The target was a YdhG-like domain-containing protein from Bacteroidota.

Target sequence: MNNQVTEYIENAPIEQKEMMKIIRELIHQNVPNLIEEFKWNRPVFKTTKDFAYFQVNKNYLTLGFSMDIDKIIDPKNKLEGTGKTMRHIKLKHTTEIDRTELKTWFLAITNN

Starting nanobody, numbered sequentially: QVQLVETGGGLVQPGGSLRLSCAASGFTFILYIMGWARQVPGKGLEWVSYINGDGEARYQDSVKGRFTISRDNAKSTVYLQMNSLKPEDTAVYYCATFDVDLDGEAEIDSWGQGTQVTVSS

Predicted structure:
Amino acid sequence: MNNQVTEYIENAPIEQKEMMKIIRELIHQNVPNLIEEFKWNRPVFKTTKDFAYFQVNKNYLTLGFSMDIDKIIDPKNKLEGTGKTMRHIKLKHTTEIDRTELKTWFLAITNN
Amino acid sequence: QVQLVETGGGLVQPGGSLRLSCAASGFTFILYIMGWARQVPGKGLEWVSYINGDGEARYQDSVKGRFTISRDNAKSTVYLQMNSLKPEDTAVYYCATFDVDLDGEAEIDSWGQGTQVTVSS
């Protein structure tokens, strides 16, 4: 657990703090050899390269995906972004977190 | 409630300088990527510069070397020093918060009412 990541999460607004705690735990449970980094003043999650990040915004949390995003199966079209290498979702409330879906996405993009 | 209030705009001759200030309130300032966007007449809104809570900054190519962004976290204030101004810099300048991906591509999250900068001989 990276202390800068913990501090970022603990200083966030309550709904975003709770969402980041849930997703951080989900990543640790499902991604072996995970490294937490703090890049550009926000949390980044890495294996062979950076695969996910958090960004606190006014009324939502951005969860970004930055590795092998073509492996994500997204039938509900939740992913936003138009580049080749990155996608993201915007989460306003903890009830929007689909743990099974995110587990599947994290496994896919980290080759597990 | 997020509030961003810009000051410091005005009319200036080419080659001149202006310093924009933005007072921010309603959020934990240091967590947010702050910066400036501008709307050039007849064009869409474009980001100009942004700066993270640690003071690391990025600039659009067209302003590199002429503009300097800074922030004072104790005062919840962000600044844009604009030097060597050109007629092409004429725009409404907005203080903003930014959602930035790992490649540095930025979306504007929240913005103020803007301040007019006019560069004219």
């Amino acid at each position: 657990m990276n202390n800068q990541v913990t501090e970022y999460i603990e200083n966030a607004p309550i709904e975003q703090k709770e969402m980041m705690k849930i997703i951080r735990e989900l990543i640790h449970q499902n991604v072996p050899n995970l490294i937490e980094e703090f890049k550009w003043n926000r949390p980044v999650f890495k294996t062979t390269k950076d695969f996910a990040y958090f960004q606190v915004n006014k009324n939502y949390l951005t969860l970004g995906f930055s590795m092998d995003i073509d492996k994500i199966i997204d039938p509900k079209n939740k992913l936003e972004g138009t580049g080749k290498t990155m996608r993201h979702i915007k989460l306003k409330h903890t009830t929007e977190i689909d743990r099974t879906e995110l587990k599947t996405w994290f496994l896919a993009i980290t080759n597990n | 409630q997020v509030q961003l209030v810009e000051t410091g705009g005005g009319l200036v001759q080419p080659g001149g300088s202006l310093r924009l200030s933005c007072a921010a309130s309603g959020f934990t300032f240091i967590l947010y990527i702050m910066g400036w966007a501008r709307q050039v007449p007849g064009k869409g809104l474009e980001w100009v510069s942004y700066i993270n809570g640690d003071g690391e900054a990025r600039y659009q190519d067209s302003v590199k070397g002429r503009f300097t962004i800074s922030r004072d976290n104790a005062k919840s204030t962000v600044y844009l020093q604009m030097n060597s101004l050109k007629p092409e810099d004429t725009a409404v300048y907005y203080c903003a918060t930014f959602d930035v991906d790992l490649d540095g591509e930025a979306e504007i999250d929240s913005w103020g009412q803007g301040t007019q900068v006019t560069v004219s001989s």

All structures and binding outcomes reported here were computed, not measured.

## Round 1

Assessed as a pair, Y32W/L102I was predicted to underperform the starting design, which remained the template. Binder Y32 in CDR1 had packed against target V56 and N57 and hydrogen-bonded to the N57 backbone, while L102 in CDR3 lay against target Y53 and M86. The variant had no reliable pose, so neither the larger ring nor the shifted branch point could be singled out.

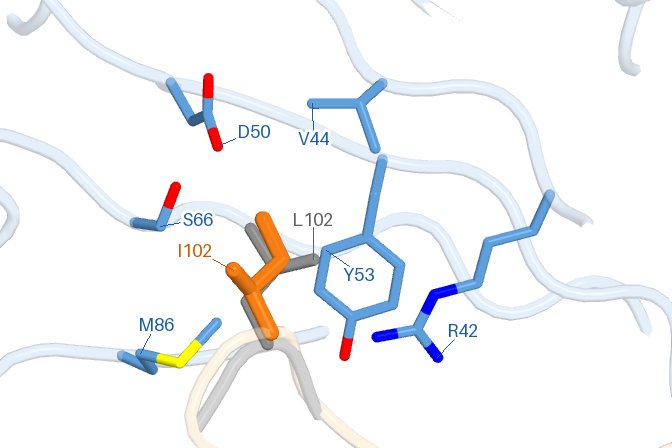
L102I near target V44, Y53 and M86, with the old side chain gray, the new one orange and target residues blue. Throughout, dashed lines are the polar contacts of just the one model drawn; the text counts only contacts that most of the models share.

## Round 2

In the I33L/A57I/L102P variant, the predicted interaction was greatly weakened. Binder I33 had rested on target W40 and Q55, whereas A57 in CDR2 only grazed W40. The complex could not be modelled reliably. Proline may have distorted CDR3 and withdrawn leucine's reach toward target Y53 and M86.

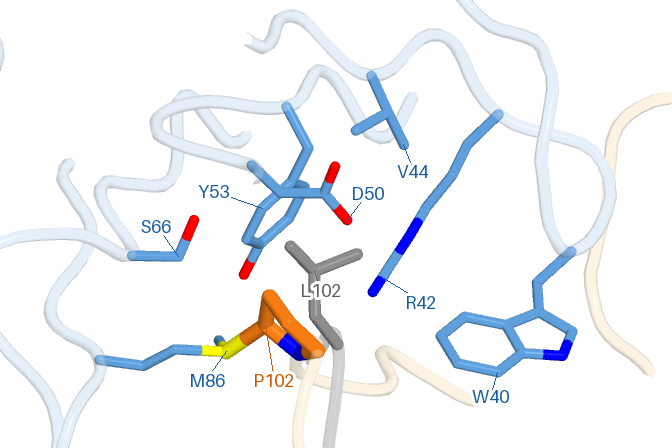
L102P near target V44, Y53 and M86.

## Round 3

Bearing I33L/D54T, the nanobody was predicted to bind far less strongly, and its placement became uncertain. Binder D54 in CDR2 had lain against target N41, next to the W40 contacted by I33. Leucine preserves isoleucine's hydrophobicity but not its shape, and threonine branches close to the backbone, so either might have fitted poorly.

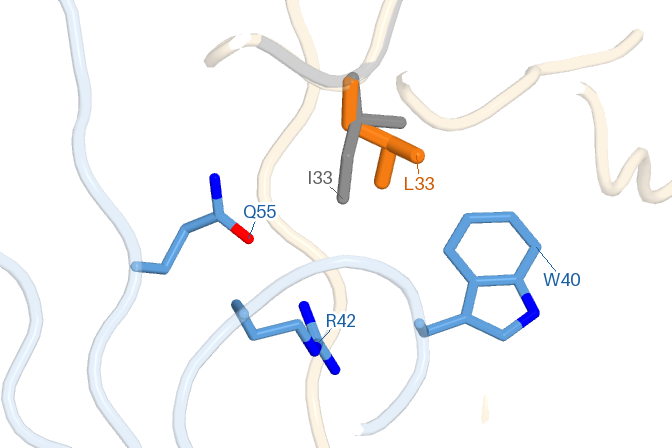
I33L, overlaid on the template's pose, near target W40, R42 and Q55.

## Round 4

Following Y32Q/D54Y/R58Y, the target was expected to be bound far worse than by the template. Binder position 32 lost its ring beside target V56 and N57, while rings replaced the charged CDR2 residues touching target N41 and W40. Crowding was possible, but no dependable structure emerged to show it.

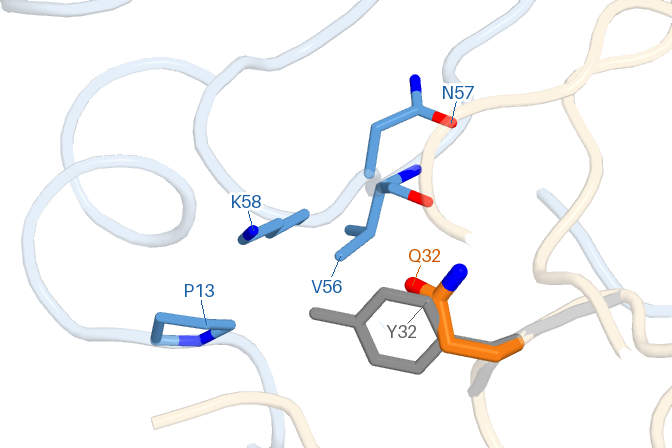
Y32Q, overlaid on the template's pose, near target V56, N57 and K58.

## Round 5

For R58V/F98Y, predicted binding was sharply down, with no settled orientation. Binder R58 had packed on target W40, and F98 in CDR3 only brushed target Q55 and N57. Valine may have been too short to reach the tryptophan, although the hydroxyl added at 98 could also have mattered.

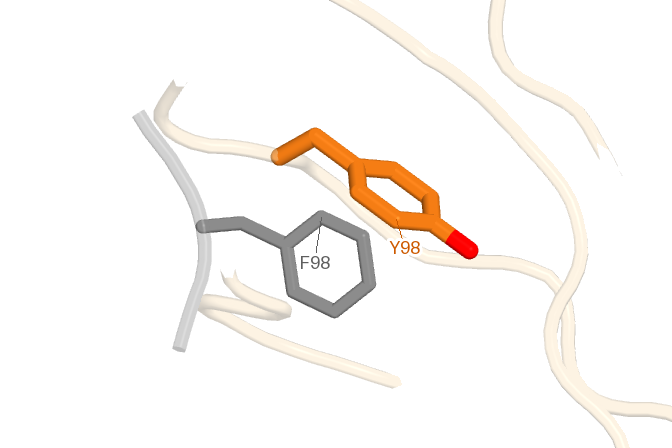
F98Y, with no target residue close enough to be drawn.

## Round 6

When Y32F/V100N was assessed, it fell far short of the template in predicted binding and gave no trustworthy pose. Phenylalanine lacks the hydroxyl of binder Y32, which had hydrogen-bonded to the backbone of target N57. Binder V100 had bonded to target R42 through its own backbone, which asparagine could in principle also do, but a polar side chain may have unsettled CDR3.

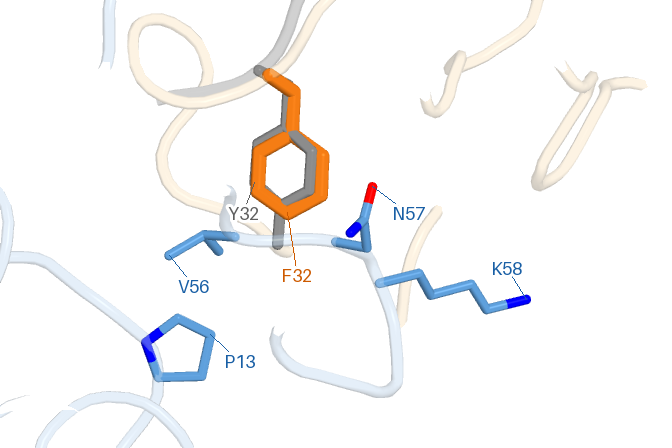
Y32F near target V56, N57 and K58.

## Round 7

In the Y32I/Y50I/D99T variant, the modelled interaction was strengthened, and this design became the template. Binder I32 kept the packing on target V56 and N57 without tyrosine's hydrogen bond, showing that bond to be dispensable here. In CDR2, I50 took over tyrosine's contact with target W40. In CDR3, T99 retained hydrogen bonds to target Y60 and T62, left N57 and touched H88.

Binder F98 and V100 gained backbone hydrogen bonds to target Q55, and V100 now packed on W40. Binder I30 and D103 lost hydrogen bonds to target N41 and T85, respectively, and binder L31 left target N11. Compact hydrophobic side chains may have let the loops settle closer, though no mutation was isolated.

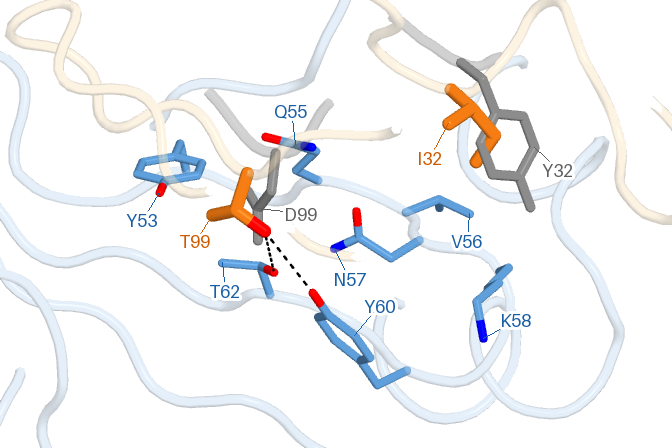
D99T and Y32I near target V56, N57, Y60 and T62.

## Round 8

Bearing T99D/A106V, the nanobody was predicted to bind more strongly, and both mutations were carried forward. The restored binder D99 packed on and hydrogen-bonded to target T62, without threonine's contacts to Y60 and H88. Position 106 in CDR3 had no persistent target contact before or after.

Binder D103 regained its hydrogen bond to target T85, and D109 formed a salt bridge with target K58. Hydrogen bonds were lost from binder D101 to target Y53 and H88, and from binder E107 to H88. This exchange did not clearly explain the gain, but the reversion suggested that round 7 had not depended on threonine.

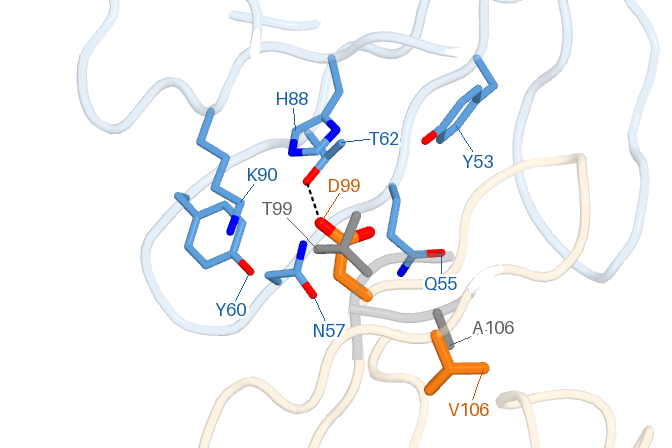
T99D and A106V near target Y60, T62, H88 and K90.

## Round 9

Following I32L/I33V/L102E, predicted binding was far worse than the template's, and no reliable pose remained. The CDR1 mutations reshaped the side chain against target V56 and N57 and shortened the one against W40 and Q55. Binder L102 had occupied a largely hydrophobic patch of target V44, Y53 and M86, where burying a carboxylate would probably be costly.

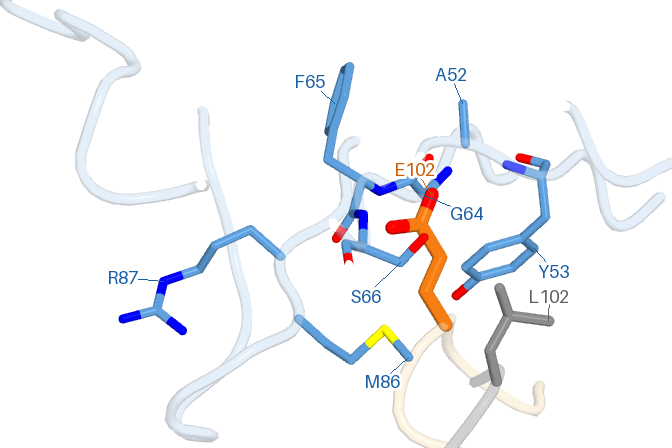
L102E, overlaid on the template's pose, near target Y53, S66 and M86.

## Round 10

The prediction for D54S/R58K was that binding went up, and the variant became the template. Binder S54 lay against target N41 as aspartate had, and binder K58 replaced arginine against target W40. The unchanged contacts left the gain unexplained. Plausibly, a small neutral residue suited N41, while lysine kept a long, positively charged chain beside the indole ring.

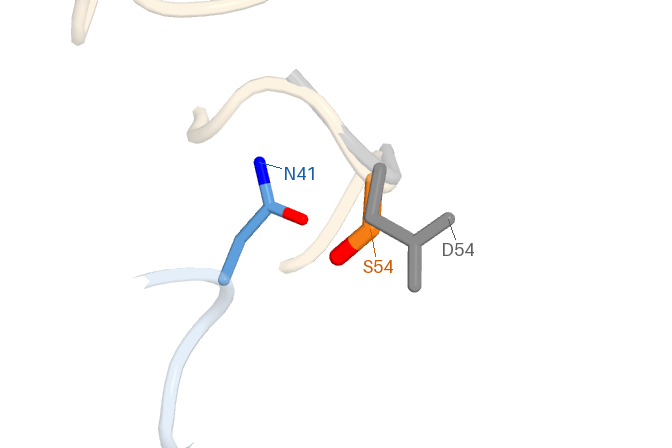
D54S beside target N41.

## Round 11

On assessment, I50S/S110N greatly underperformed the template in the prediction, with no well-defined complex. Binder I50 had packed on target W40, and S110 in CDR3 on target K58. Serine at 50 offered little nonpolar surface to the tryptophan, a plausible cost that could not be separated from the larger residue at 110.

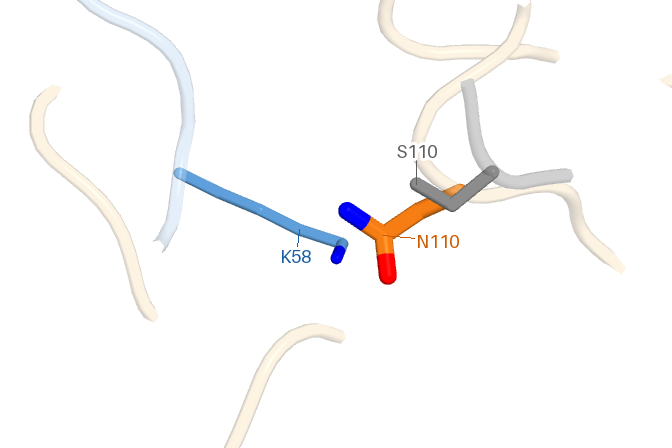
S110N, overlaid on the template's pose, beside target K58.

## Round 12

In the I50H/G53Q variant, the computed interaction was much weakened and the pose uncertain. Histidine put a polar ring where binder I50 had met target W40. Binder G53 had only skimmed target N41, and replacing a glycine could have crowded that spot or strained CDR2.

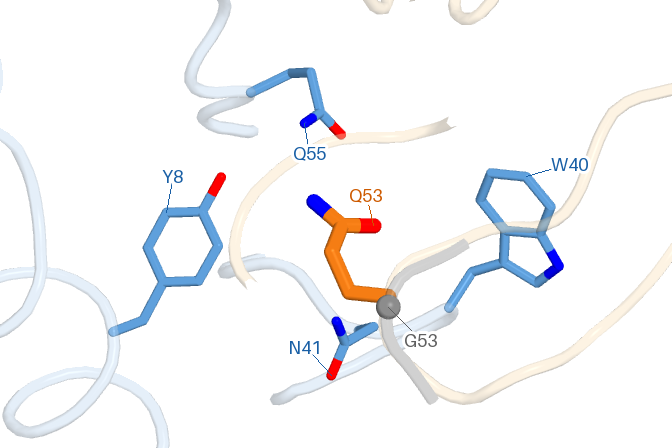
G53Q, overlaid on the template's pose, near target Y8, W40, N41 and Q55.

## Round 13

Bearing V100I/L102V, the nanobody was expected to bind far less strongly and could not be placed dependably. Binder V100 had touched target W40 while its backbone bonded to R42, and L102 had reached target V44, Y53 and M86. Both replacements were hydrophobic, so the loss suggested that size and shape mattered in this stretch of CDR3.

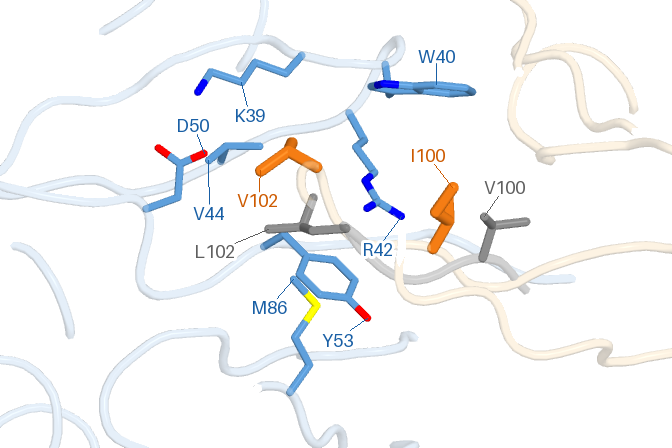
L102V and V100I near target W40, R42, V44, Y53 and M86.

## Round 14

Following E107K/S110N, the target was predicted to be bound far more poorly, without a clear binding mode. Binder E107 had formed a salt bridge with target K90, so lysine presumably turned attraction into repulsion. However, S110N, beside target K58, had also featured in the round 11 loss and may have contributed.

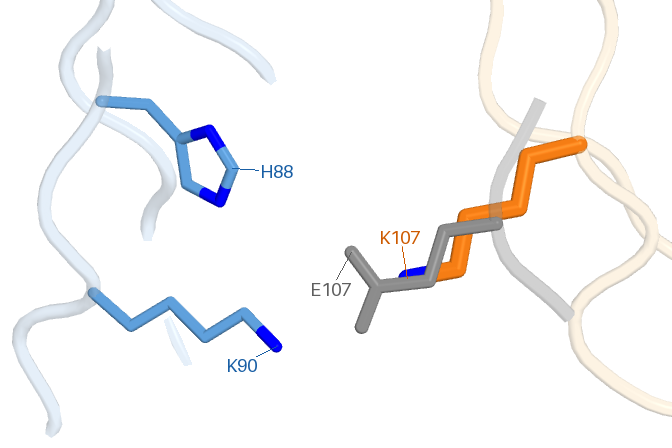
E107K near target H88 and K90.

## Round 15

For E56L/D101E, computed binding was steeply down, and the pose was unresolved. Binder E56 in CDR2 had lain against target W40, while D101 touched target M86 and bonded through its backbone to R42. Neither a more hydrophobic neighbour for W40 nor a longer acid was obviously harmful, and the contacts offered no explanation.

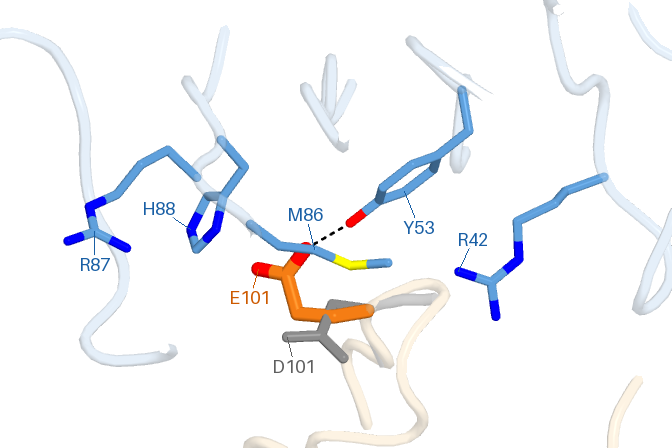
D101E near target R42, Y53, M86 and H88.

## Round 16

Assessed together, I33L/S54T underperformed the template in predicted binding, though these residues now gave an interpretable pose, unlike in round 3. Binder L33 still packed on target W40 and Q55, and T54 on target N41, but binder I50 lost contact with W40. The altered shapes may have shifted the packing around the tryptophan.

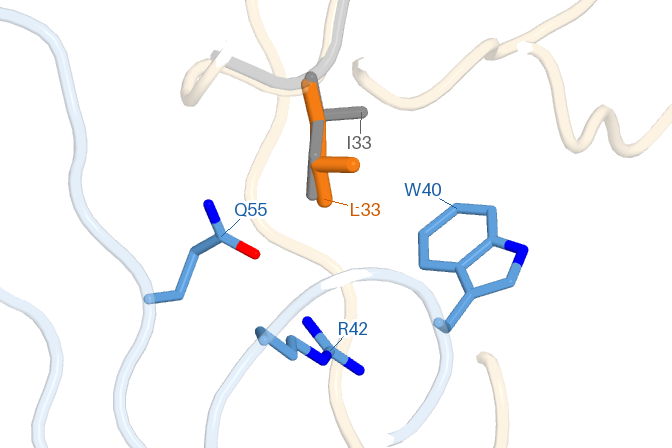
I33L near target W40, R42 and Q55.

## Round 17

In the I33W/D103E/E107H variant, the predicted interaction was severely weakened, with no credible pose. Tryptophan at binder position 33 may have crowded target W40 and Q55. Glutamate lengthened the residue that had hydrogen-bonded to target T85 and touched M86, and histidine removed the negative partner of target K90.

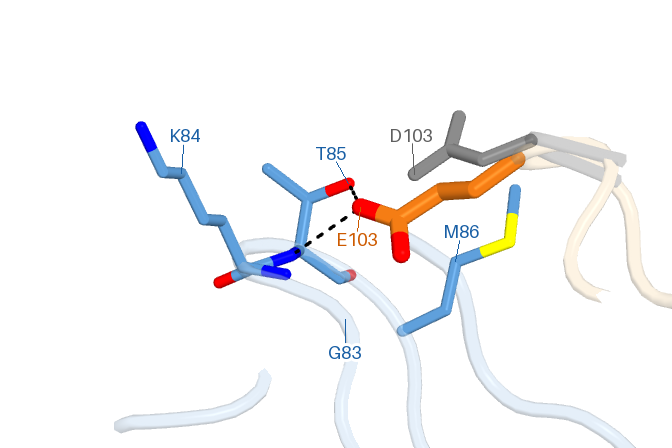
D103E near target K84, T85 and M86.

## Final design

The best design came from round 10 and carried Y32I/Y50I/D54S/R58K/A106V. It was predicted to bind far better than the starting nanobody, through a confidently modelled interface.

Final sequence: QVQLVETGGGLVQPGGSLRLSCAASGFTFILIIMGWARQVPGKGLEWVSIINGSGEAKYQDSVKGRFTISRDNAKSTVYLQMNSLKPEDTAVYYCATFDVDLDGEVEIDSWGQGTQVTVSS

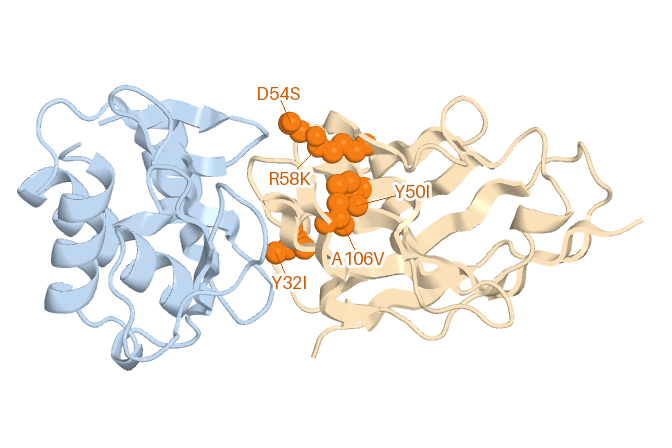
The final complex, with the target pale blue, the binder pale orange and side chains differing from the start as orange spheres.

## What the predictions favored

Target W40 was the centre of the modelled interface. The predictions favored surrounding it with the binder's branched hydrophobic I33, I50 and V100 and the long chains of E56 and K58, with N52 hydrogen-bonding to its backbone and a small S54 against target N41. Binder L31 and I32 provided aliphatic cover for target V56.

In CDR3, they favored leucine at 102 against target V44, Y53 and M86, and backbone hydrogen bonds from binder V100 and D101 to target R42. Acidic binder residues served the polar sites: D99 with target T62, D103 with T85, and E107 with K90.

Mutations were always tested in combination, so preferences at single positions remained inferences. The predictions argued against replacing binder I33 or L102, even conservatively, and against polar residues at 50, larger residues at 54 or 110, and loss of the negative charge at 107.